# Designing a minibinder for a bacterial pleckstrin homology domain

The target is a bacterial pleckstrin homology domain-containing protein from Micrococcales.

Target sequence: MTQVSYGPEGVDIRFPGWEATMAGRGFLRVPISALLSARVEPGWTSEILGMRSGLVVSGYRKLGTFTHPSGVRRLVSMKRGVPLLRLSTVRGETGFDEILLSTDDAHRIAQAIHRSAAR

Starting minibinder: DYYDYLSSREIEKLFRRFERFLERYKELFGSEFFEKYSSKLRRLMRSKDKYSNKELLRRFSEKFDEFMEEFFELAKRNGINLMDYIYIEDQ

The predicted pose of the binder on its target:
Amino acid sequence: MTQVSYGPEGVDIRFPGWEATMAGRGFLRVPISALLSARVEPGWTSEILGMRSGLVVSGYRKLGTFTHPSGVRRLVSMKRGVPLLRLSTVRGETGFDEILLSTDDAHRIAQAIHRSAAR
Amino acid sequence: DYYDYLSSREIEKLFRRFERFLERYKELFGSEFFEKYSSKLRRLMRSKDKYSNKELLRRFSEKFDEFMEEFFELAKRNGINLMDYIYIEDQ
Repeated sequence: MTQVSYGPEGVDIRFPGWEATMAGRGFLRVPISALLSARVEPGWTSEILGMRSGLVVSGYRKLGTFTHPSGVRRLVSMKRGVPLLRLSTVRGETGFDEILLSTDDAHRIAQAIHRSAAR
Repeated sequence: DYYDYLSSREIEKLFRRFERFLERYKELFGSEFFEKYSSKLRRLMRSKDKYSNKELLRRFSEKFDEFMEEFFELAKRNGINLMDYIYIEDQ
């Protein structure tokens, strides 16, 4: 399961075991300076994400890099039935315009990000 | 919260998709490995009346992750380079 945490240095994303192969990396840090916004969505999104490099299990799981024809590039680790954390990030710093992460901690992390931003 | 939007029909479709995925890769990991996970999936499908759809999905997720871990280890040990585009199709 993709592991997501938030701390002083930003959002840490770990792709354990087989997930690293599909995601094209074992780890990504979104530094605070690259973190533009965070929101929580109910779980699965039907949104067309674009051309994929990674795993798709229709209606259940998306894991990898998705590049939309508009040029929007996303890192996605989405699982049906788990809250979805959507991060907007500085593309030059993270390689992605958005990062979509299914995690049971989605609400807690989003709240923590918003509290930090209010300072 | 939209977890309750998963119907029993959608859960059945997911189980069938994974079953087809197992069949697709049977040649790579042999009948013992395939049957191990087909058996686990069939047992979960037969217990669907015992659990809520949320719990069924959680249990499926555990089996899927166990399978993927072992599948990638098996591929690595046999020098099989899995494609970036592993796709479990809707049929």

All structures and outcomes here come from computation, and none has been checked by experiment.

## Helix 3 and the target's Y60, K79 and W18

The binder's F60, in helix 3, packs against the target's Y60. What does F60->I do? The variant ranks worse than the parent sequence. Isoleucine makes no steady contact, and the binder's S61 loses its hydrogen bond to target K79. A shorter, branched side chain probably cannot replace the ring.

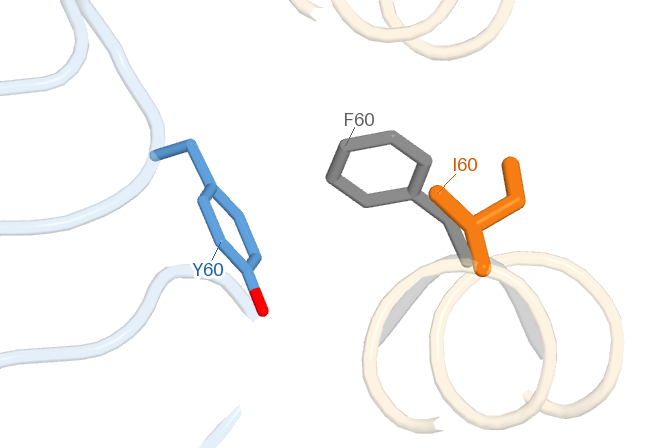
F60->I beside target Y60, with the old side chain gray, the new one orange and target residues blue. Throughout, dashed lines are the polar contacts of just the one model drawn; the text counts only contacts that most of the models share.

Binder D65 forms a salt bridge with target K79 but lies near the like-charged target E19. How does D65->M fare? It is predicted to be severely damaging. The model finds no reliable binding arrangement, suggesting that the salt bridge outweighs any repulsion.

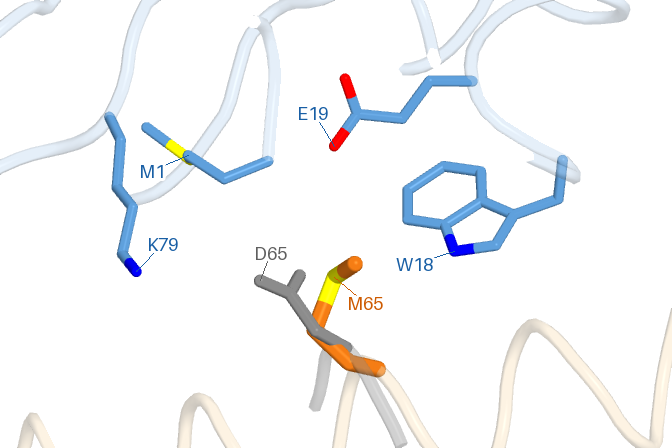
D65->M with target M1, W18, E19 and K79.

Binder Y5, in the N-terminal loop, has no steady contact, while E69 rests on target W18. What follows from Y5->P with E69->D? The ranking hardly moves. P5 stays clear of the target, and D69 hydrogen-bonds to W18's backbone, perhaps offsetting packing lost at target V82, R80 and M22.

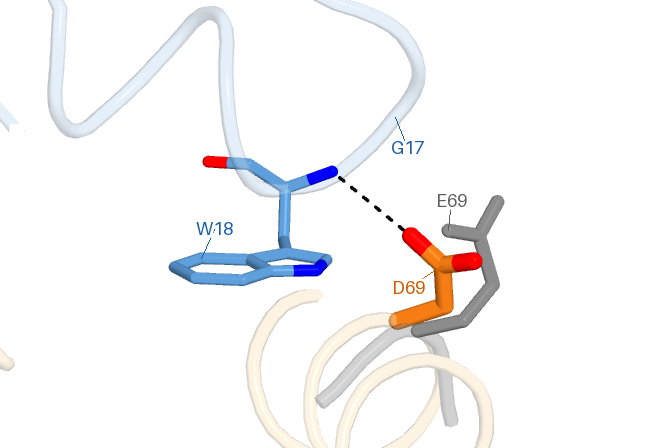
E69->D with target G17 and W18.

Binder L6 packs on target R80, and D65 pairs with target K79. What about L6->I with D65->T? Together they are predicted to impair binding. I6 still meets R80, but T65 only grazes K79, and packing on target W18 and G81 thins. The missing charge is the likelier cause, though it is not isolated.

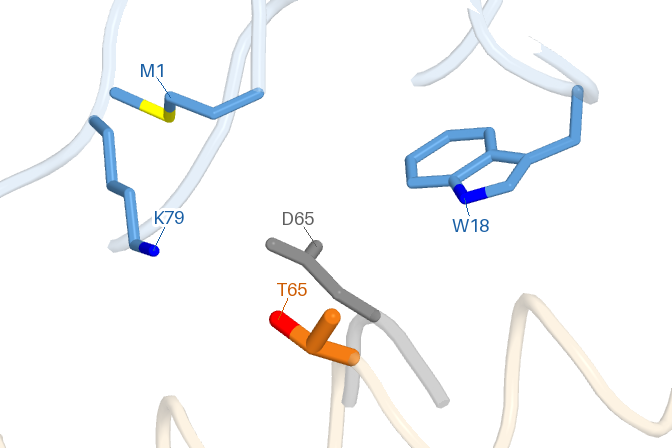
D65->T with target M1, W18 and K79.

Binder E69 lies against target W18, and the loop residue Y85 has no lasting contact. Do E69->I and Y85->F change anything? The pair is predicted to be tolerated. I69 just brushes W18 and F85 gains no partner, so position 69 seems to contribute little.

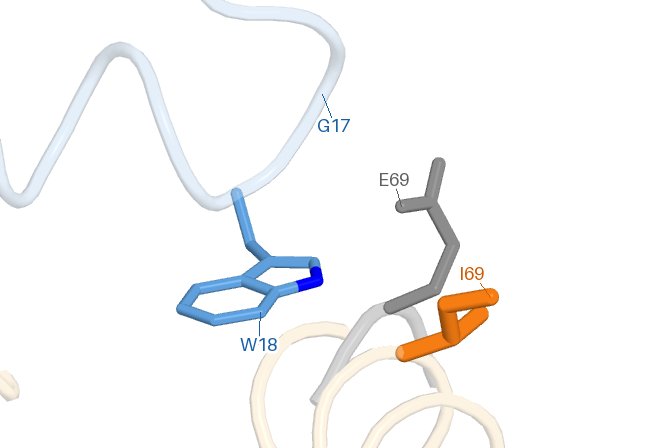
E69->I with target G17 and W18.

Binder S61 hydrogen-bonds to target Y60 and K79, and E69 touches target W18. What happens with S61->Y and E69->D? The variant ranks level with the parent sequence. The binder shifts: Y61 packs on K79 and bonds to the backbone of target Y60 and R80, while D69 bonds to W18's backbone. These gains may balance the loss of D65's salt bridge and of L57's packing on the target.

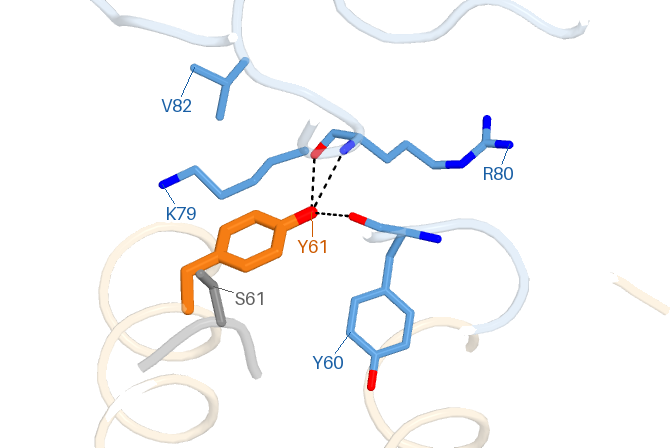
S61->Y with target Y60, K79, R80 and V82.

## The C-terminal segment and neighbouring helices

Neither binder E73, in helix 3, nor Y85 holds a steady contact. What is the effect of E73->N with Y85->N? The variant is predicted to bind better and becomes the parent sequence. N73 remains unengaged, but N85 hydrogen-bonds to target G54's backbone. Binder Y87 now bonds to target R52's backbone, and E89 forms a salt bridge with R52. A small polar residue at 85 may help the binder's strand settle, although the two mutations are not separated.

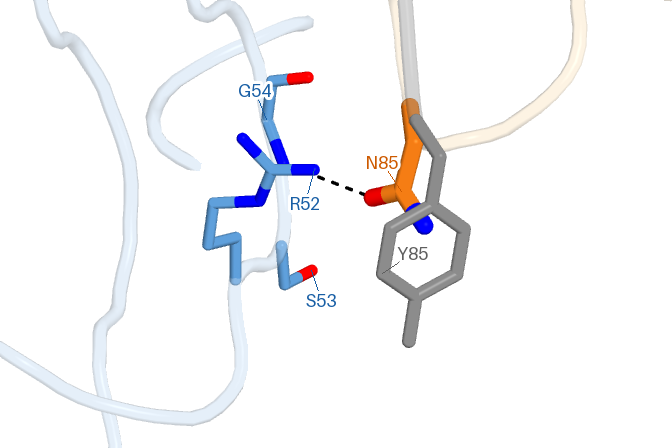
Y85->N with target R52, S53 and G54.

Binder M68 packs on target W18. How does M68->L compare? It ranks worse. Leucine still touches W18, and binder D4 gains packing on target W44 and R80, so the contacts do not explain the drop. Flexible, unbranched methionine may simply fit the indole ring better.

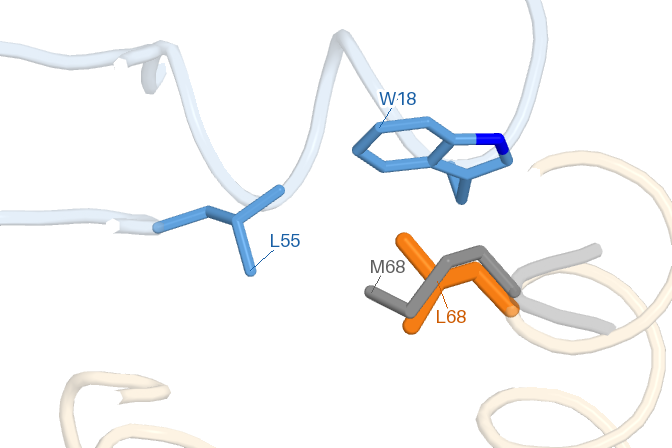
M68->L with target W18 and L55.

In the parent sequence, E10 in helix 1 grazes target R80, and the loop residue D84 grazes target M22 and G54. What do E10->D and D84->N bring? Predicted binding is essentially unchanged, so the parent sequence stays. D10 forms a salt bridge with R80, and N84 makes a backbone hydrogen bond with G54. Such exposed polar contacts may do little more than replace bonds to water.

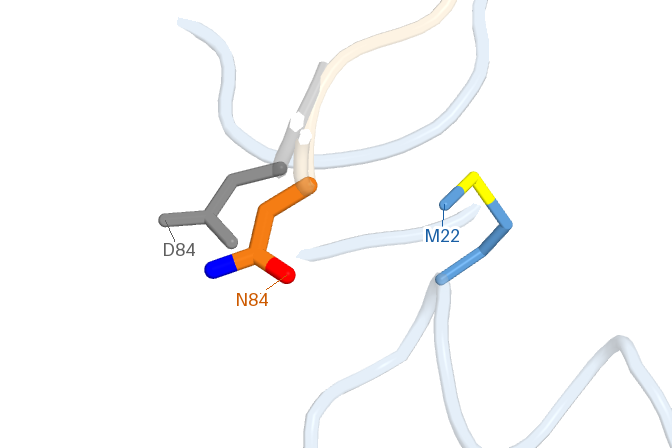
D84->N with target M22.

Binder F60 sits against target Y60, and D84 skims target M22 and G54. How does F60->I fare alongside D84->E? The combination is predicted to be damaging. I60 loses its contact, E84 only skims M22, and binder Y87 loses its bond to target R52. F60->I ranks worse alone, so it could account for the result.

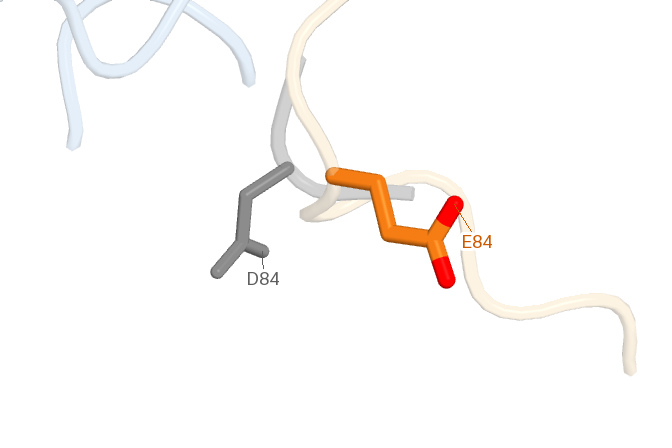
D84->E, with no target residue near enough to be drawn.

Binder I86, in the strand, packs on target M22 and L55 and pairs its backbone with target G54 and V56. What does I86->S do? The variant is predicted to bind worse. Serine trades those contacts for a backbone bond to target R52, and binder N85 and Y87 lose their hydrogen bonds to the target's backbone. Isoleucine's hydrophobic bulk and strand preference probably hold this segment in place.

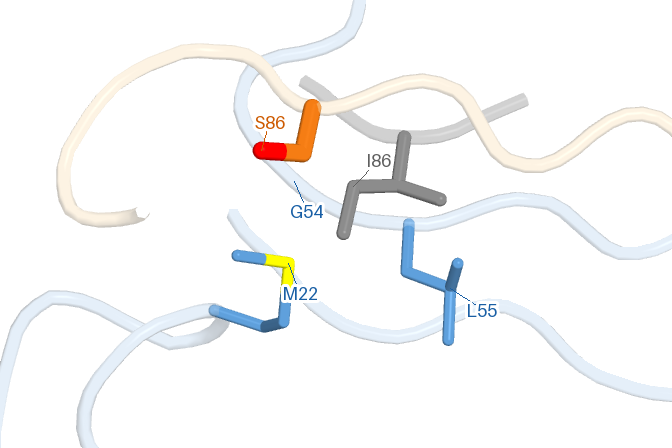
I86->S with target M22, G54 and L55.

Binder R17, in helix 1, packs on target S58 and bonds to its backbone, while binder L57 packs on target Y60. What comes of R17->K with L57->V? The ranking stays about the same. K17 keeps the backbone bond and adds one to S58's side chain, while the new valine touches target Y60 and R80 only lightly. Lysine seems an adequate substitute donor.

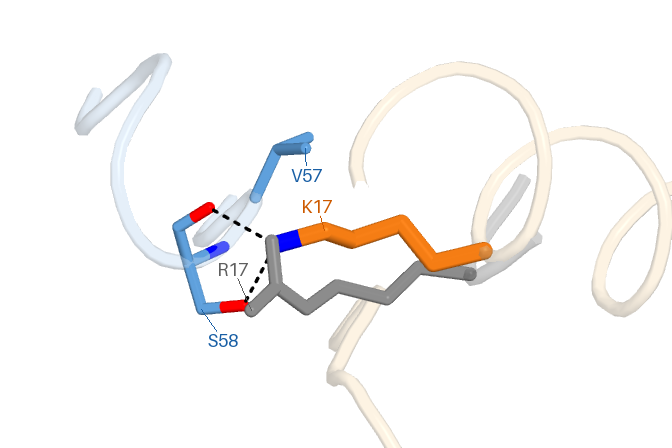
R17->K with target V57 and S58.

Binder F64 packs among target W18, L55, V57 and Y60. What happens with F64->M? This mutation is predicted to impair binding. Methionine retains only a faint contact with target V57, suggesting that a broad ring is needed to span this hydrophobic patch.

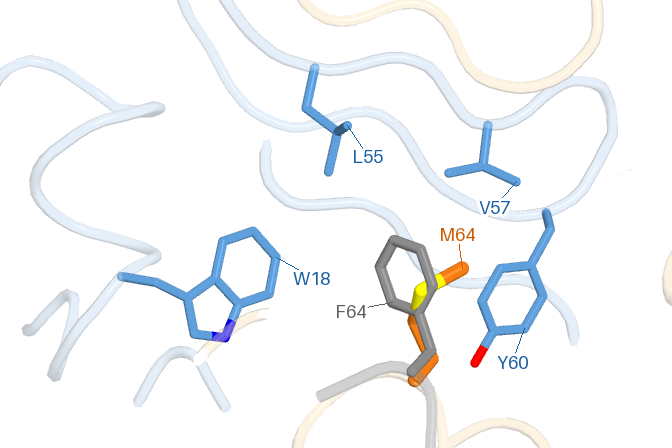
F64->M with target W18, L55, V57 and Y60.

Binder M68 lies on target W18, and N85 bonds to target G54's backbone. What results from M68->V with N85->T? The variant ranks far worse. V68 still touches W18, and T85 packs on G54 and bonds to the backbone of both G54 and target R52. However, binder E69 and Y87 lose their bonds to the backbone of W18 and R52. Given the leucine result, branching at 68 is a suspect, but the contacts do not explain so large a fall.

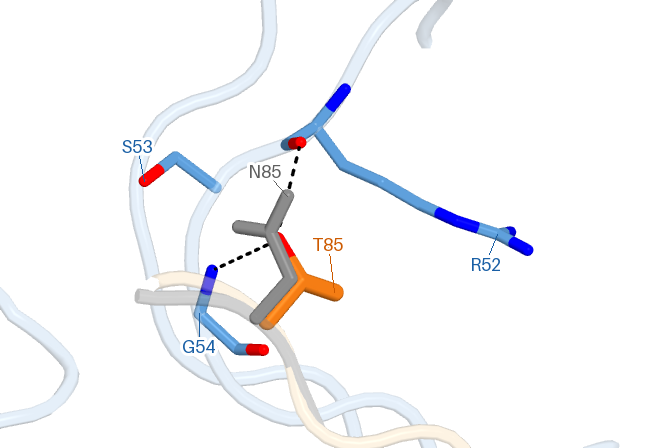
N85->T with target R52, S53 and G54.

## Around the target's K79, M22 and R52

Binder F60 packs on target Y60, and D65 pairs with target K79. How do F60->L and D65->W perform together? They are predicted to bind much worse. The binder shifts, with L60 still on Y60 and W65 lying against K79, while binder Y3, L6 and L57 lose packing. Swapping a salt bridge for bulk is a plausible cause, though losing the ring at 60 may contribute.

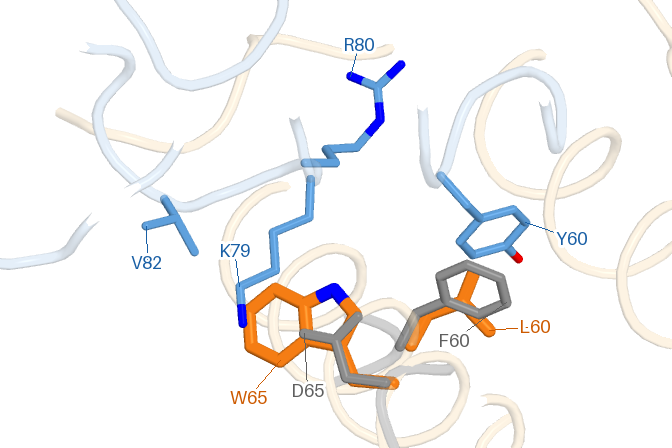
D65->W and F60->L with target Y60, K79, R80 and V82, the old binder laid onto the new pose.

Binder D84 makes only glancing contact with target M22 and G54. What does D84->K do? It is predicted to be advantageous, and this variant becomes the parent sequence. Lysine touches the same residues just as lightly, while the distant binder Y3 regains packing on target G81 and V82. Nothing local explains the gain, so the effect may be indirect.

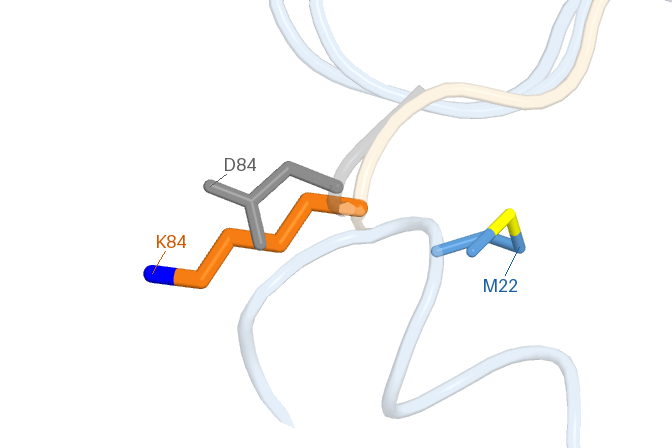
D84->K with target M22.

Binder D65 still pairs with target K79. What is the effect of D65->R? The variant ranks worse. Arginine gives up the salt bridge and packs on target M1 instead. A positive charge probably suits the neighbourhood of K79 poorly, and every variant that replaces this aspartate ranks below its parent.

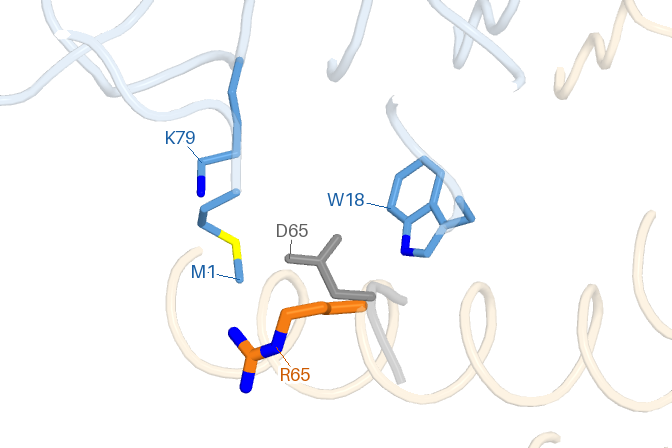
D65->R with target M1, W18 and K79.

Binder E69 rests on target W18, while N78, also in helix 3, has no steady contact. What about E69->D with N78->E? They are predicted to be tolerated, without benefit. D69 grazes W18, E78 finds no partner, and the binder's N-terminal loop loses some contact with target G81 and V82. Both mutated positions appear peripheral.

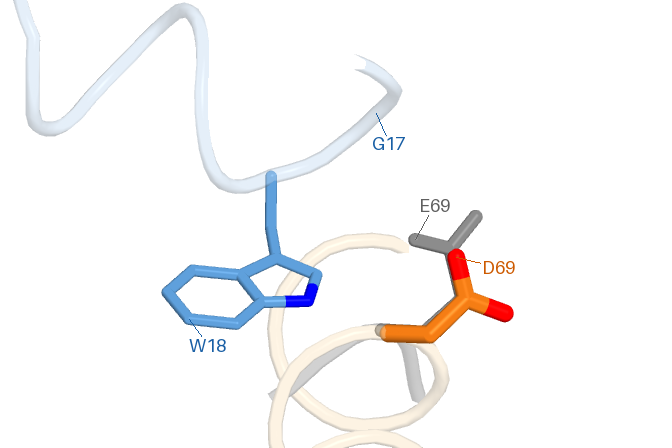
E69->D with target G17 and W18.

Binder Y87 packs on target R52 and V56 and bonds to R52's backbone, and E69 touches target W18. What follows from E69->D with Y87->E? The pair is predicted to bind worse. D69 brushes target G17 and W18, while E87 forms a salt bridge with R52 and binder E89 loses its own. Since E69->D appears in several neutral variants, the likelier cost is losing tyrosine's packing merely to relocate a salt bridge.

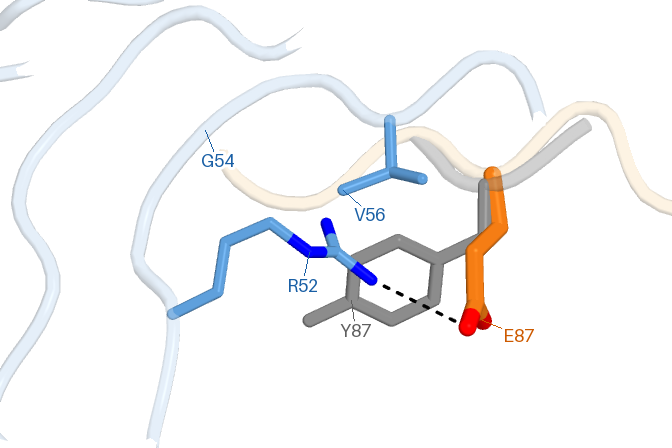
Y87->E with target R52, G54 and V56.

## What this target wants from a binder

The best design carries E73->N, Y85->N and D84->K. It ranks far better than the start, and its interface is predicted with confidence.

Final minibinder: DYYDYLSSREIEKLFRRFERFLERYKELFGSEFFEKYSSKLRRLMRSKDKYSNKELLRRFSEKFDEFMEEFFNLAKRNGINLMKNIYIEDQ

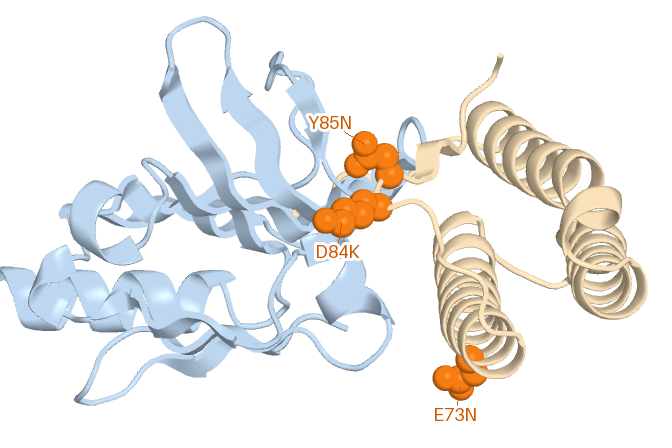
The final complex, with the target pale blue, the binder pale orange and the side chains that differ from the start as orange spheres.

In binder helix 3, the predictions favor phenylalanine at 60 against target Y60, phenylalanine at 64 across target L55, V57 and Y60, and methionine at 68 on target W18. They also favor aspartate at 65, opposite target K79. Binder F72 covers target W18, T21 and M22, and the N-terminal loop lies along target R80 to P83, though F72 and most of that loop are never varied.

At the C-terminal end, the predictions favor a strand that pairs with the target's backbone at G54, V56 and S58. Hydrophobic I86 sits on target M22 and L55, aromatic Y87 lies on target R52 and V56, and E89 supplies the charge partner for R52. The preceding loop does best with lysine at 84 and asparagine at 85, the latter introduced together with N73.

Binder position 69 appears permissive, as do 10, 17 and 57 for the conservative mutations tried. The predictions argue against removing the negative charge at 65, replacing the rings at 60, 64 or 87, branching the side chain at 68, or putting a small polar residue at 86.